# Changes to an antibody Fv against a Nonomuraea winged helix-turn-helix protein

The target is a winged helix-turn-helix domain-containing protein from Nonomuraea.

Target sequence: MTQFEFKDNEYRWVQVYELLKQRIADGVYRPDMPLPSERQLEQELGVAQKTIRKAFHRLRAEGFVYTKPHLGTFVTDHSRDVADTQGP

Starting Fv, numbered sequentially along its heavy (H:) and light (L:) chains: VH: EVQLVESGGGLVQPGGSLRLSCAASGFTFRDYMMSWVRQAPGKGPEWVANINHADGLKHYVDSVKGRFTISRDNAKNSLYLQMNSLRAEDTAVYYCARDKPFSLVLEYWGQGTLVTVSS VL: DIQMTQSPSSLSASVGDRVTVTCRASEFVLKFLNWYQQKPGKAPKVLIYAASKLASGVPSRFSGSGSGTDFTLTISSLQPEDFATYYCQQIDEFPLTFGQGTKLEIK

The two are predicted to dock like this:
Amino acid sequence: MTQFEFKDNEYRWVQVYELLKQRIADGVYRPDMPLPSERQLEQELGVAQKTIRKAFHRLRAEGFVYTKPHLGTFVTDHSRDVADTQGP
Amino acid sequence: EVQLVESGGGLVQPGGSLRLSCAASGFTFRDYMMSWVRQAPGKGPEWVANINHADGLKHYVDSVKGRFTISRDNAKNSLYLQMNSLRAEDTAVYYCARDKPFSLVLEYWGQGTLVTVSS
Amino acid sequence: DIQMTQSPSSLSASVGDRVTVTCRASEFVLKFLNWYQQKPGKAPKVLIYAASKLASGVPSRFSGSGSGTDFTLTISSLQPEDFATYYCQQIDEFPLTFGQGTKLEIK
Repeated sequence: MTQFEFKDNEYRWVQVYELLKQRIADGVYRPDMPLPSERQLEQELGVAQKTIRKAFHRLRAEGFVYTKPHLGTFVTDHSRDVADTQGP
Repeated sequence: EVQLVESGGGLVQPGGSLRLSCAASGFTFRDYMMSWVRQAPGKGPEWVANINHADGLKHYVDSVKGRFTISRDNAKNSLYLQMNSLRAEDTAVYYCARDKPFSLVLEYWGQGTLVTVSS
Repeated sequence: DIQMTQSPSSLSASVGDRVTVTCRASEFVLKFLNWYQQKPGKAPKVLIYAASKLASGVPSRFSGSGSGTDFTLTISSLQPEDFATYYCQQIDEFPLTFGQGTKLEIK
């Protein structure tokens, strides 16, 4: 397994955001299943919880994930999207 | 084809209220993030608010927080902006916009509805 | 809030010219930057997103470049339909602020 390493010339929250987007695209996190918690990702990636939280907030704002109270954060089910058929 | 039609604009006195509506068609409304953007006469656009499709997360520009409420009704394919405590600086054309999927890019825009706040 | 400053505020050019307009952010916005075109009486239309990605249906004469705080929109060979006002918008953090615009006029 390749260990993730932060680049020093890029904001850490952006790197976390891009990493999580890539994991979603690769199917590491499946639709409608919980993502690792903020604490689990903090431990895995070695960054502050606020860095993880900022990345999660951005993913949620862009619709990649959604949050259910007391259940966690989940990947949006892309099979229910028609985005690629509705562009300009 | 994608269509967004705003309505509910008009002339209102300071302190008044208006409710803007945006009727959407040509796409599966419930699957898209939606935004309101306003443009005062002779000025550039100002992003006002958005609401995502997944869990209803909302964001507002600070000048409208506590006064404006964005909402959506997926059964009616409609986006709303409730505007309370209106001020002269809220005078603008208000646009409804559909975001590009999985982004904060304002991909499709309606033609706008004019709100004038004046004594 | 992140302020977006466009320059020039207006310019005149001829059909066939190469045109460059700039946008500067008051804070680093990385590549989270969009460009829009607006013609009189119409809503804005997205041209470029993620600083350099061309939106669907936009002619290839439009291009975007830059990262961080300094961004440019380039039209490689100006066409009559390109006379409009151009706006940048940062989407790095809320509120998602626009620049004040650059008006491109025919010479």

All structures and shifts in binding described here are predicted rather than measured.

## Trial 1: H:L104D

Carrying H:L104D, the binder is predicted to attach less firmly than the starting design, which remains the reference (the best design so far). In CDR-H3, H:L104 rests against target E62 (target residues carry no prefix). The variant cannot be placed reliably, but an aspartate here would plausibly lose that packing and repel the glutamate.

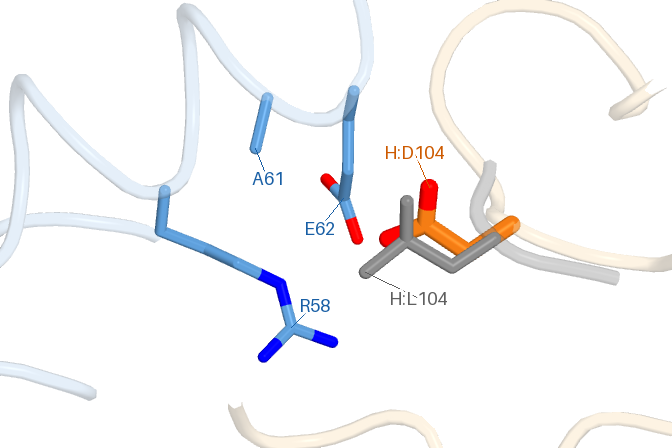
H:L104D overlaid on the earlier pose near R58, A61 and E62, with the old side chain gray, the new one orange and target residues blue. The close-ups each come from a single predicted structure, whose polar contacts are dashed; the text follows the consensus of the predictions, so the two can differ.

## Trial 2: H:D55S/H:L104F

H:D55S/H:L104F is predicted to reduce affinity relative to the reference. In CDR-H2, H:D55 forms a salt bridge with R60, lies against Y66 and hydrogen-bonds to the T67 backbone. Serine removes its charge, while phenylalanine adds bulk beside E62. Either could be costly, and no dependable pose is available to distinguish them.

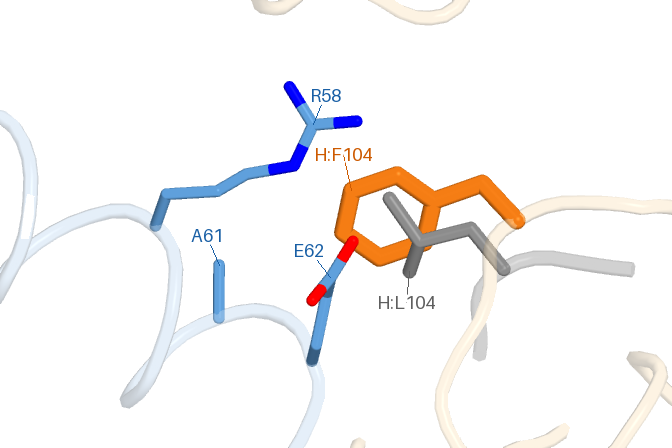
H:L104F with target R58, A61 and E62.

## Trial 3: L:L30S

The L:L30S variant is expected to associate more readily than the reference, and replaces it. The CDR-L1 leucine sits against Y11 and V14, whereas serine only grazes E10, and H:A54 loses contact with Y66. These contacts do not explain the gain, although a small polar residue may be easier to accommodate beside the acidic E10.

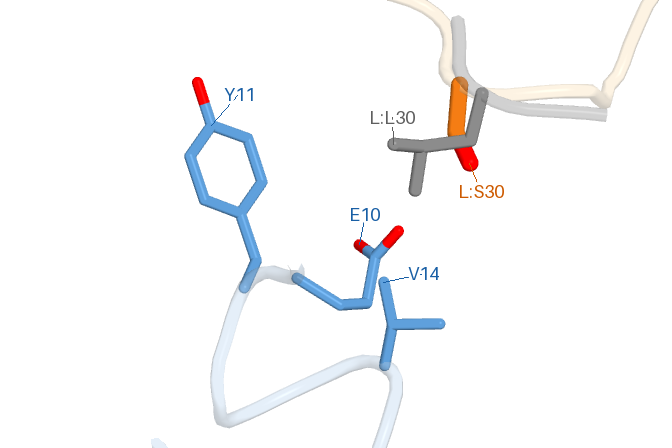
L:L30S with target E10, Y11 and V14.

## Trial 4: H:G26N/H:Y108S

For H:G26N/H:Y108S, the prediction is essentially unaltered binding, so the reference stays. Neither residue at H:26 in CDR-H1 engages the target steadily, and serine at H:108 in CDR-H3 gives up only a faint contact with Q86. A salt bridge appears between H:K100 and D84 without evident net benefit.

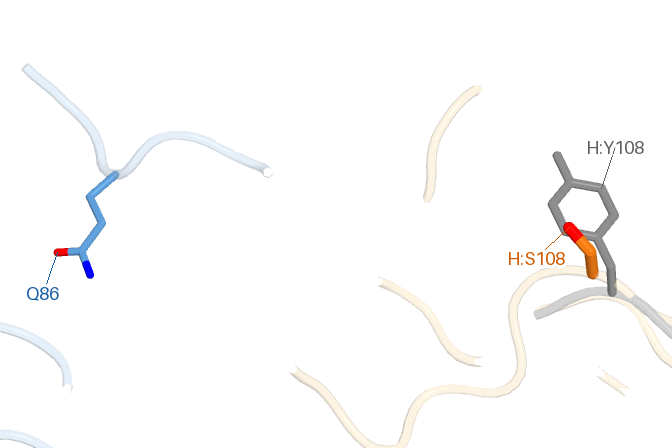
H:Y108S with target Q86.

## Trial 5: L:D92S/L:E93D

With L:D92S/L:E93D, the binder is predicted to attach more firmly, and both CDR-L3 changes are carried forward. L:S92 preserves the backbone hydrogen bond to R58, and L:D93 forms a salt bridge with K54 where glutamate had no stable partner. Elsewhere, H:D55 settles against R60, H:L57 meets A61 and H:H59 hydrogen-bonds to target H57. The shorter acid may align better with K54, but neither change is tested alone.

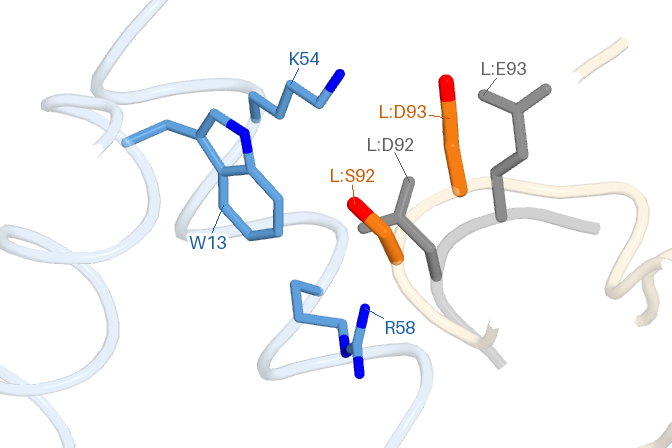
L:D92S/L:E93D with target W13, K54 and R58.

## Trial 6: H:M33N/L:I91T

H:M33N/L:I91T is predicted to enhance affinity and becomes the reference. In CDR-H1, methionine packing against E62 gives way to an asparagine hydrogen bond with that residue's backbone. In CDR-L3, L:T91 keeps the backbone bond to R58, while L:S92 loses its own. H:H53 also gains a hydrogen bond to the G63 backbone. Polar partners may suit this stretch of target main chain, though the credit belongs to the pair of changes.

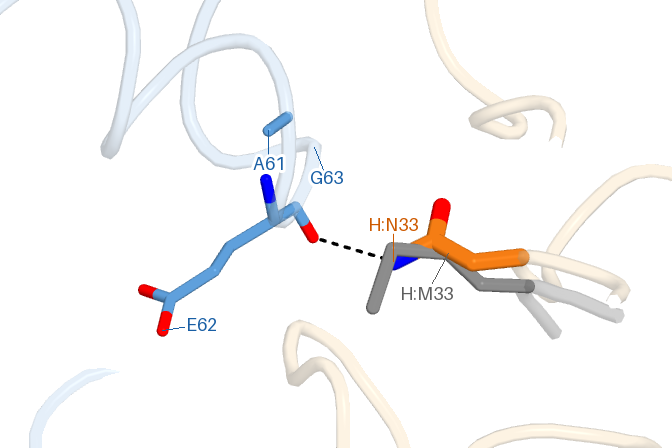
H:M33N with target A61, E62 and G63.

## Trial 7: L:S92A

The L:S92A variant is expected to associate about as readily as the reference and is not adopted. Serine and alanine both merely brush W13 and R58, suggesting that the hydroxyl contributes little.

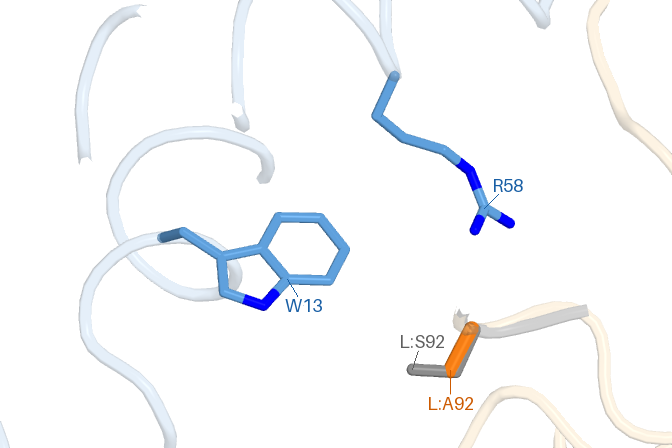
L:S92A with target W13 and R58.

## Trial 8: H:H53R/H:L57I

For H:H53R/H:L57I, the prediction is weaker binding, and these CDR-H2 changes are dropped. Arginine stays against G63 but hydrogen-bonds to the backbone of D77 instead. Isoleucine keeps the R60 contact and loses A61. H:A54 also leaves G63, and H:H59 no longer rests on target H57. A looser fit along the loop may outweigh a new hydrogen bond from L:T91 to R58.

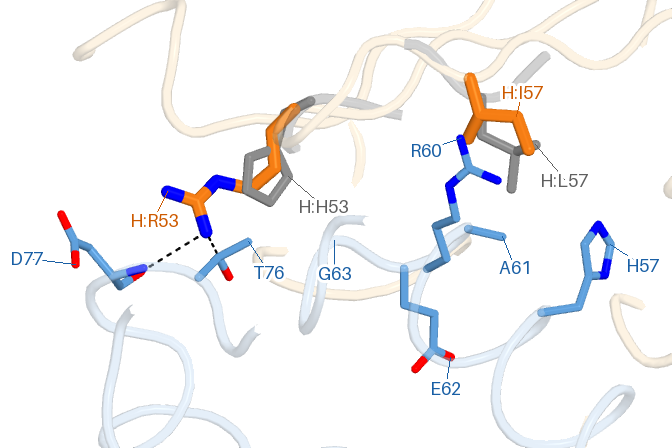
H:H53R/H:L57I with target H57, R60, A61, G63 and D77.

## Trial 9: L:F32Q/L:S92Y

Carrying L:F32Q/L:S92Y, the binder is predicted to hold the target less firmly, so the reference stands. In CDR-L1, L:F32 nestles among W13, V14, Y17 and R58. Glutamine exchanges this for a hydrogen bond to R58 and contact with P88, and H:L104 parts from E62. L:Y92 reaches Y11, W13 and V14, hydrogen-bonds to W13 and restores the backbone bond to R58. These additions may fail to replace the well-seated phenylalanine ring.

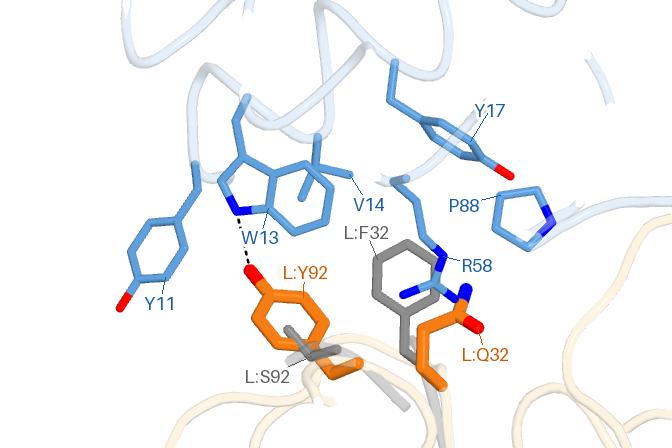
L:F32Q/L:S92Y with target Y11, W13, V14, Y17, R58 and P88.

## Trial 10: H:D55N

H:D55N is predicted to reduce affinity sharply and is rejected. Asparagine still lies against Y66 but loses the salt bridge and packing with R60, along with the hydrogen bond to the T67 backbone. H:A54 moves from G63 to T76, H:H53 loses its G63 hydrogen bond and H:L57 leaves A61. Because the amide is nearly the size of the acid, the negative charge probably anchors this loop.

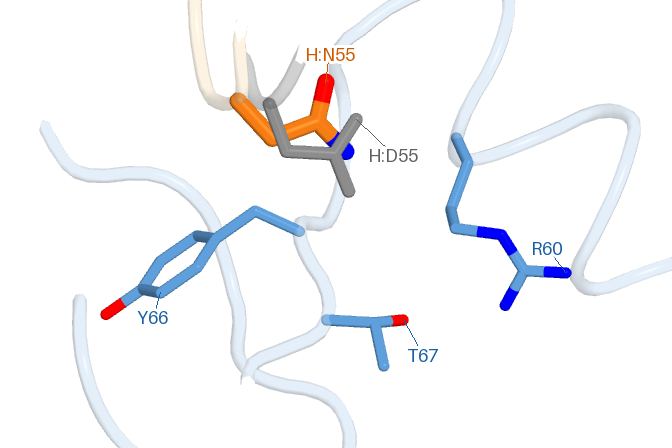
H:D55N with target R60, Y66 and T67.

## Trial 11: H:L57G

The H:L57G variant is expected to associate less readily than the reference and is set aside. Leucine covers R60 and A61, whereas glycine makes no lasting contact. Although H:A54 gains T76, the H:H53 bond to G63 disappears, as does the packing of H:D55 against R60 and of H:H59 against target H57. The leucine seems to support its neighbours, and glycine may also make the loop more flexible.

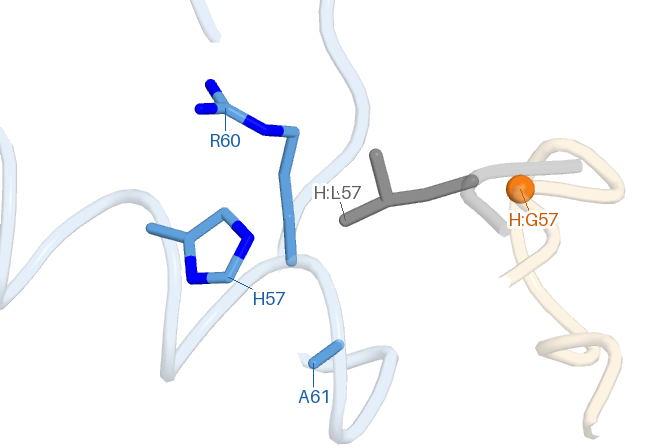
H:L57G with target H57, R60 and A61.

## Trial 12: H:D55F

For H:D55F, the computed outcome is poorer binding, and the aspartate is retained. Phenylalanine leans on Y66 and K68, without the links to R60 and T67. The pose shifts: H:H53 engages target H78, H:H59 moves from target H57 to A61, and H:L57 loses A61. Aromatic packing appears to be an incomplete substitute for the charge pair.

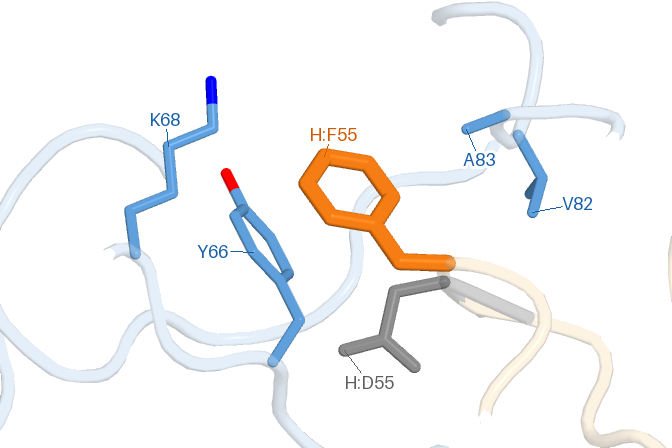
H:D55F with the old binder overlaid on the new pose, near target Y66, K68, V82 and A83.

## Trial 13: L:K53N

With L:K53N, the binder is predicted to attach about as firmly, leaving the reference in place. Neither lysine nor asparagine at this CDR-L2 position touches the target consistently, which probably explains the tolerance.

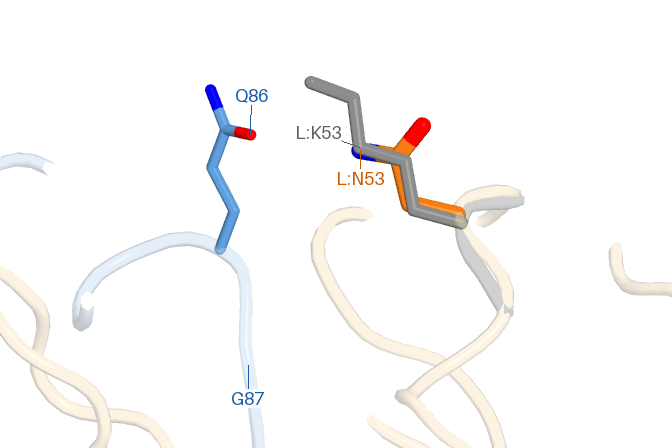
L:K53N with target Q86 and G87.

## Trial 14: H:F102W/L:S30I

H:F102W/L:S30I is predicted to lower affinity greatly and is discarded. In CDR-H3, H:F102 fits against target G63, F64, H78 and V82, and tryptophan keeps all but G63. L:S30, which hydrogen-bonds to E10 in the current reference, becomes an isoleucine lying against Y11 and V14, much like the starting leucine. The larger ring, the lost polar contact or both could be responsible.

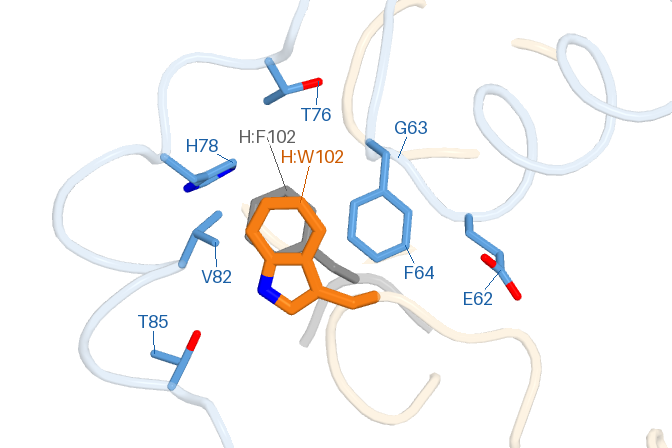
H:F102W with target G63, F64, H78 and V82.

## Trial 15: L:S30N/L:F94P

The L:S30N/L:F94P variant is expected to associate less readily, so neither change is kept. Asparagine trades the E10 hydrogen bond for contact with V14. In CDR-L3, proline abandons the phenylalanine's packing against target H57 and A61, and H:L104 separately loses R58. Each change removes a plausible source of affinity, and their effects cannot be separated.

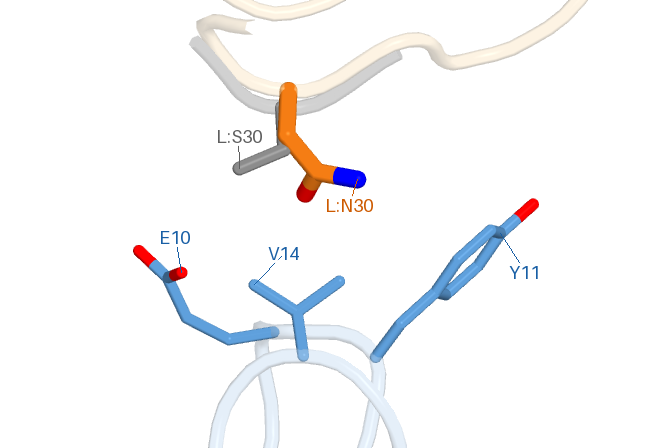
L:S30N with target E10, Y11 and V14.

## Trial 16: H:N52S/H:L57G

For H:N52S/H:L57G, the prediction is much weaker binding, and the reference is unchanged. In CDR-H2, H:N52 hydrogen-bonds to the R60 backbone and rests on A61, while H:L57 covers both residues. Their replacements only skim R60. The H:H53 bond to G63 and the packing of H:H59 against target H57 also go. The penalty exceeds that of H:L57G alone, suggesting that the asparagine matters, at least once the leucine is absent.

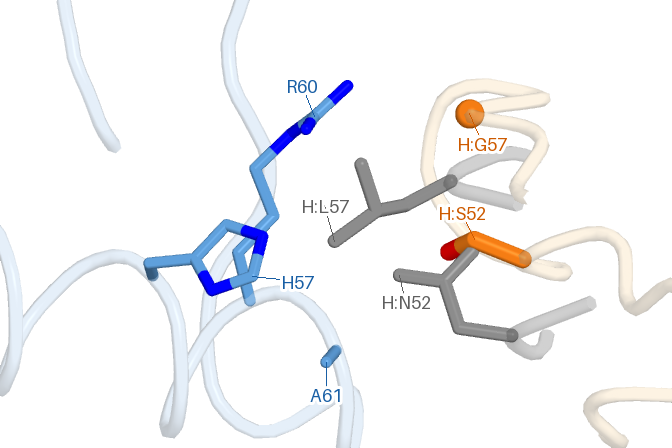
H:N52S/H:L57G with target H57, R60 and A61.

## Trial 17: L:F32Y/L:S92N

Carrying L:F32Y/L:S92N, the binder is predicted to attach less firmly and does not displace the reference. Tyrosine retains W13, V14 and R58 but loses Y17, while L:N92 makes only glancing contact with Y11, W13 and R58. The added hydroxyl may unsettle the ring's fit, though a cost from the asparagine cannot be excluded.

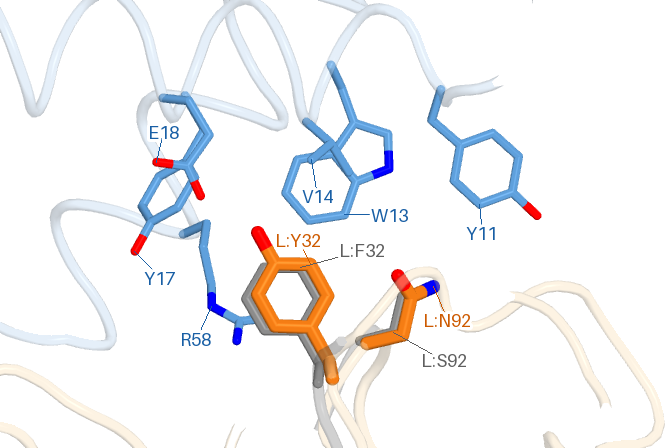
L:F32Y/L:S92N with target Y11, W13, V14, Y17, E18 and R58.

## H:M33N/L:L30S/L:I91T/L:D92S/L:E93D

The best design overall combines the changes from trials 3, 5 and 6. It is predicted to bind far better than the starting Fv, and its interface is modelled with confidence.

Final sequence: VH: EVQLVESGGGLVQPGGSLRLSCAASGFTFRDYNMSWVRQAPGKGPEWVANINHADGLKHYVDSVKGRFTISRDNAKNSLYLQMNSLRAEDTAVYYCARDKPFSLVLEYWGQGTLVTVSS VL: DIQMTQSPSSLSASVGDRVTVTCRASEFVSKFLNWYQQKPGKAPKVLIYAASKLASGVPSRFSGSGSGTDFTLTISSLQPEDFATYYCQQTSDFPLTFGQGTKLEIK

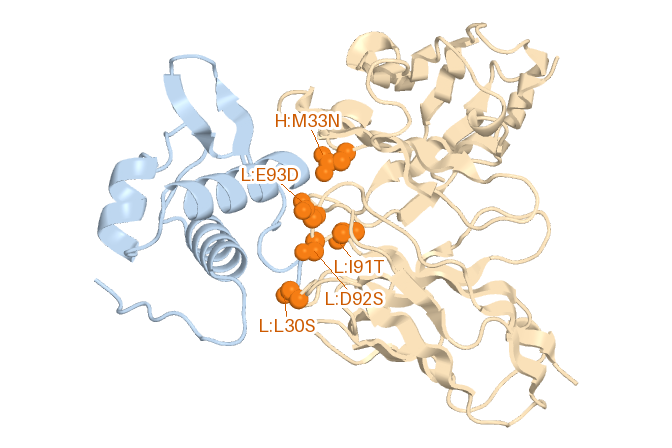
The whole final complex, with the target pale blue, the binder pale orange and side chains that differ from the start as orange spheres.

The predictions favor a binder that grips the target around R60 and A61 through CDR-H2. The clearest requirements are an acid at H:55, paired with R60, and a hydrophobic side chain such as leucine at H:57. Around them, the favored design offers polar groups to the target backbone: H:N52 to R60, H:N33 to E62 and H:H53 to G63.

Nonpolar packing comes from H:F102 against G63, F64, H78 and V82 of the target, H:L104 against R58, A61 and E62, L:F32 among W13, V14, Y17 and R58, and L:F94 against target H57 and A61. Support for these phenylalanines comes only from paired changes. The predictions also favor serine at L:30 beside E10 and, jointly, a small residue at L:92 with an aspartate at L:93 facing K54.

They argue against neutralizing H:55, stripping the side chain from H:57 or placing an acid at H:104. With less certainty, they also disfavor enlarging the rings at H:102 and L:32 or restoring bulk at L:30. The changes tried at H:26, H:108 and L:53, which have little or no target contact, offer no predicted gain.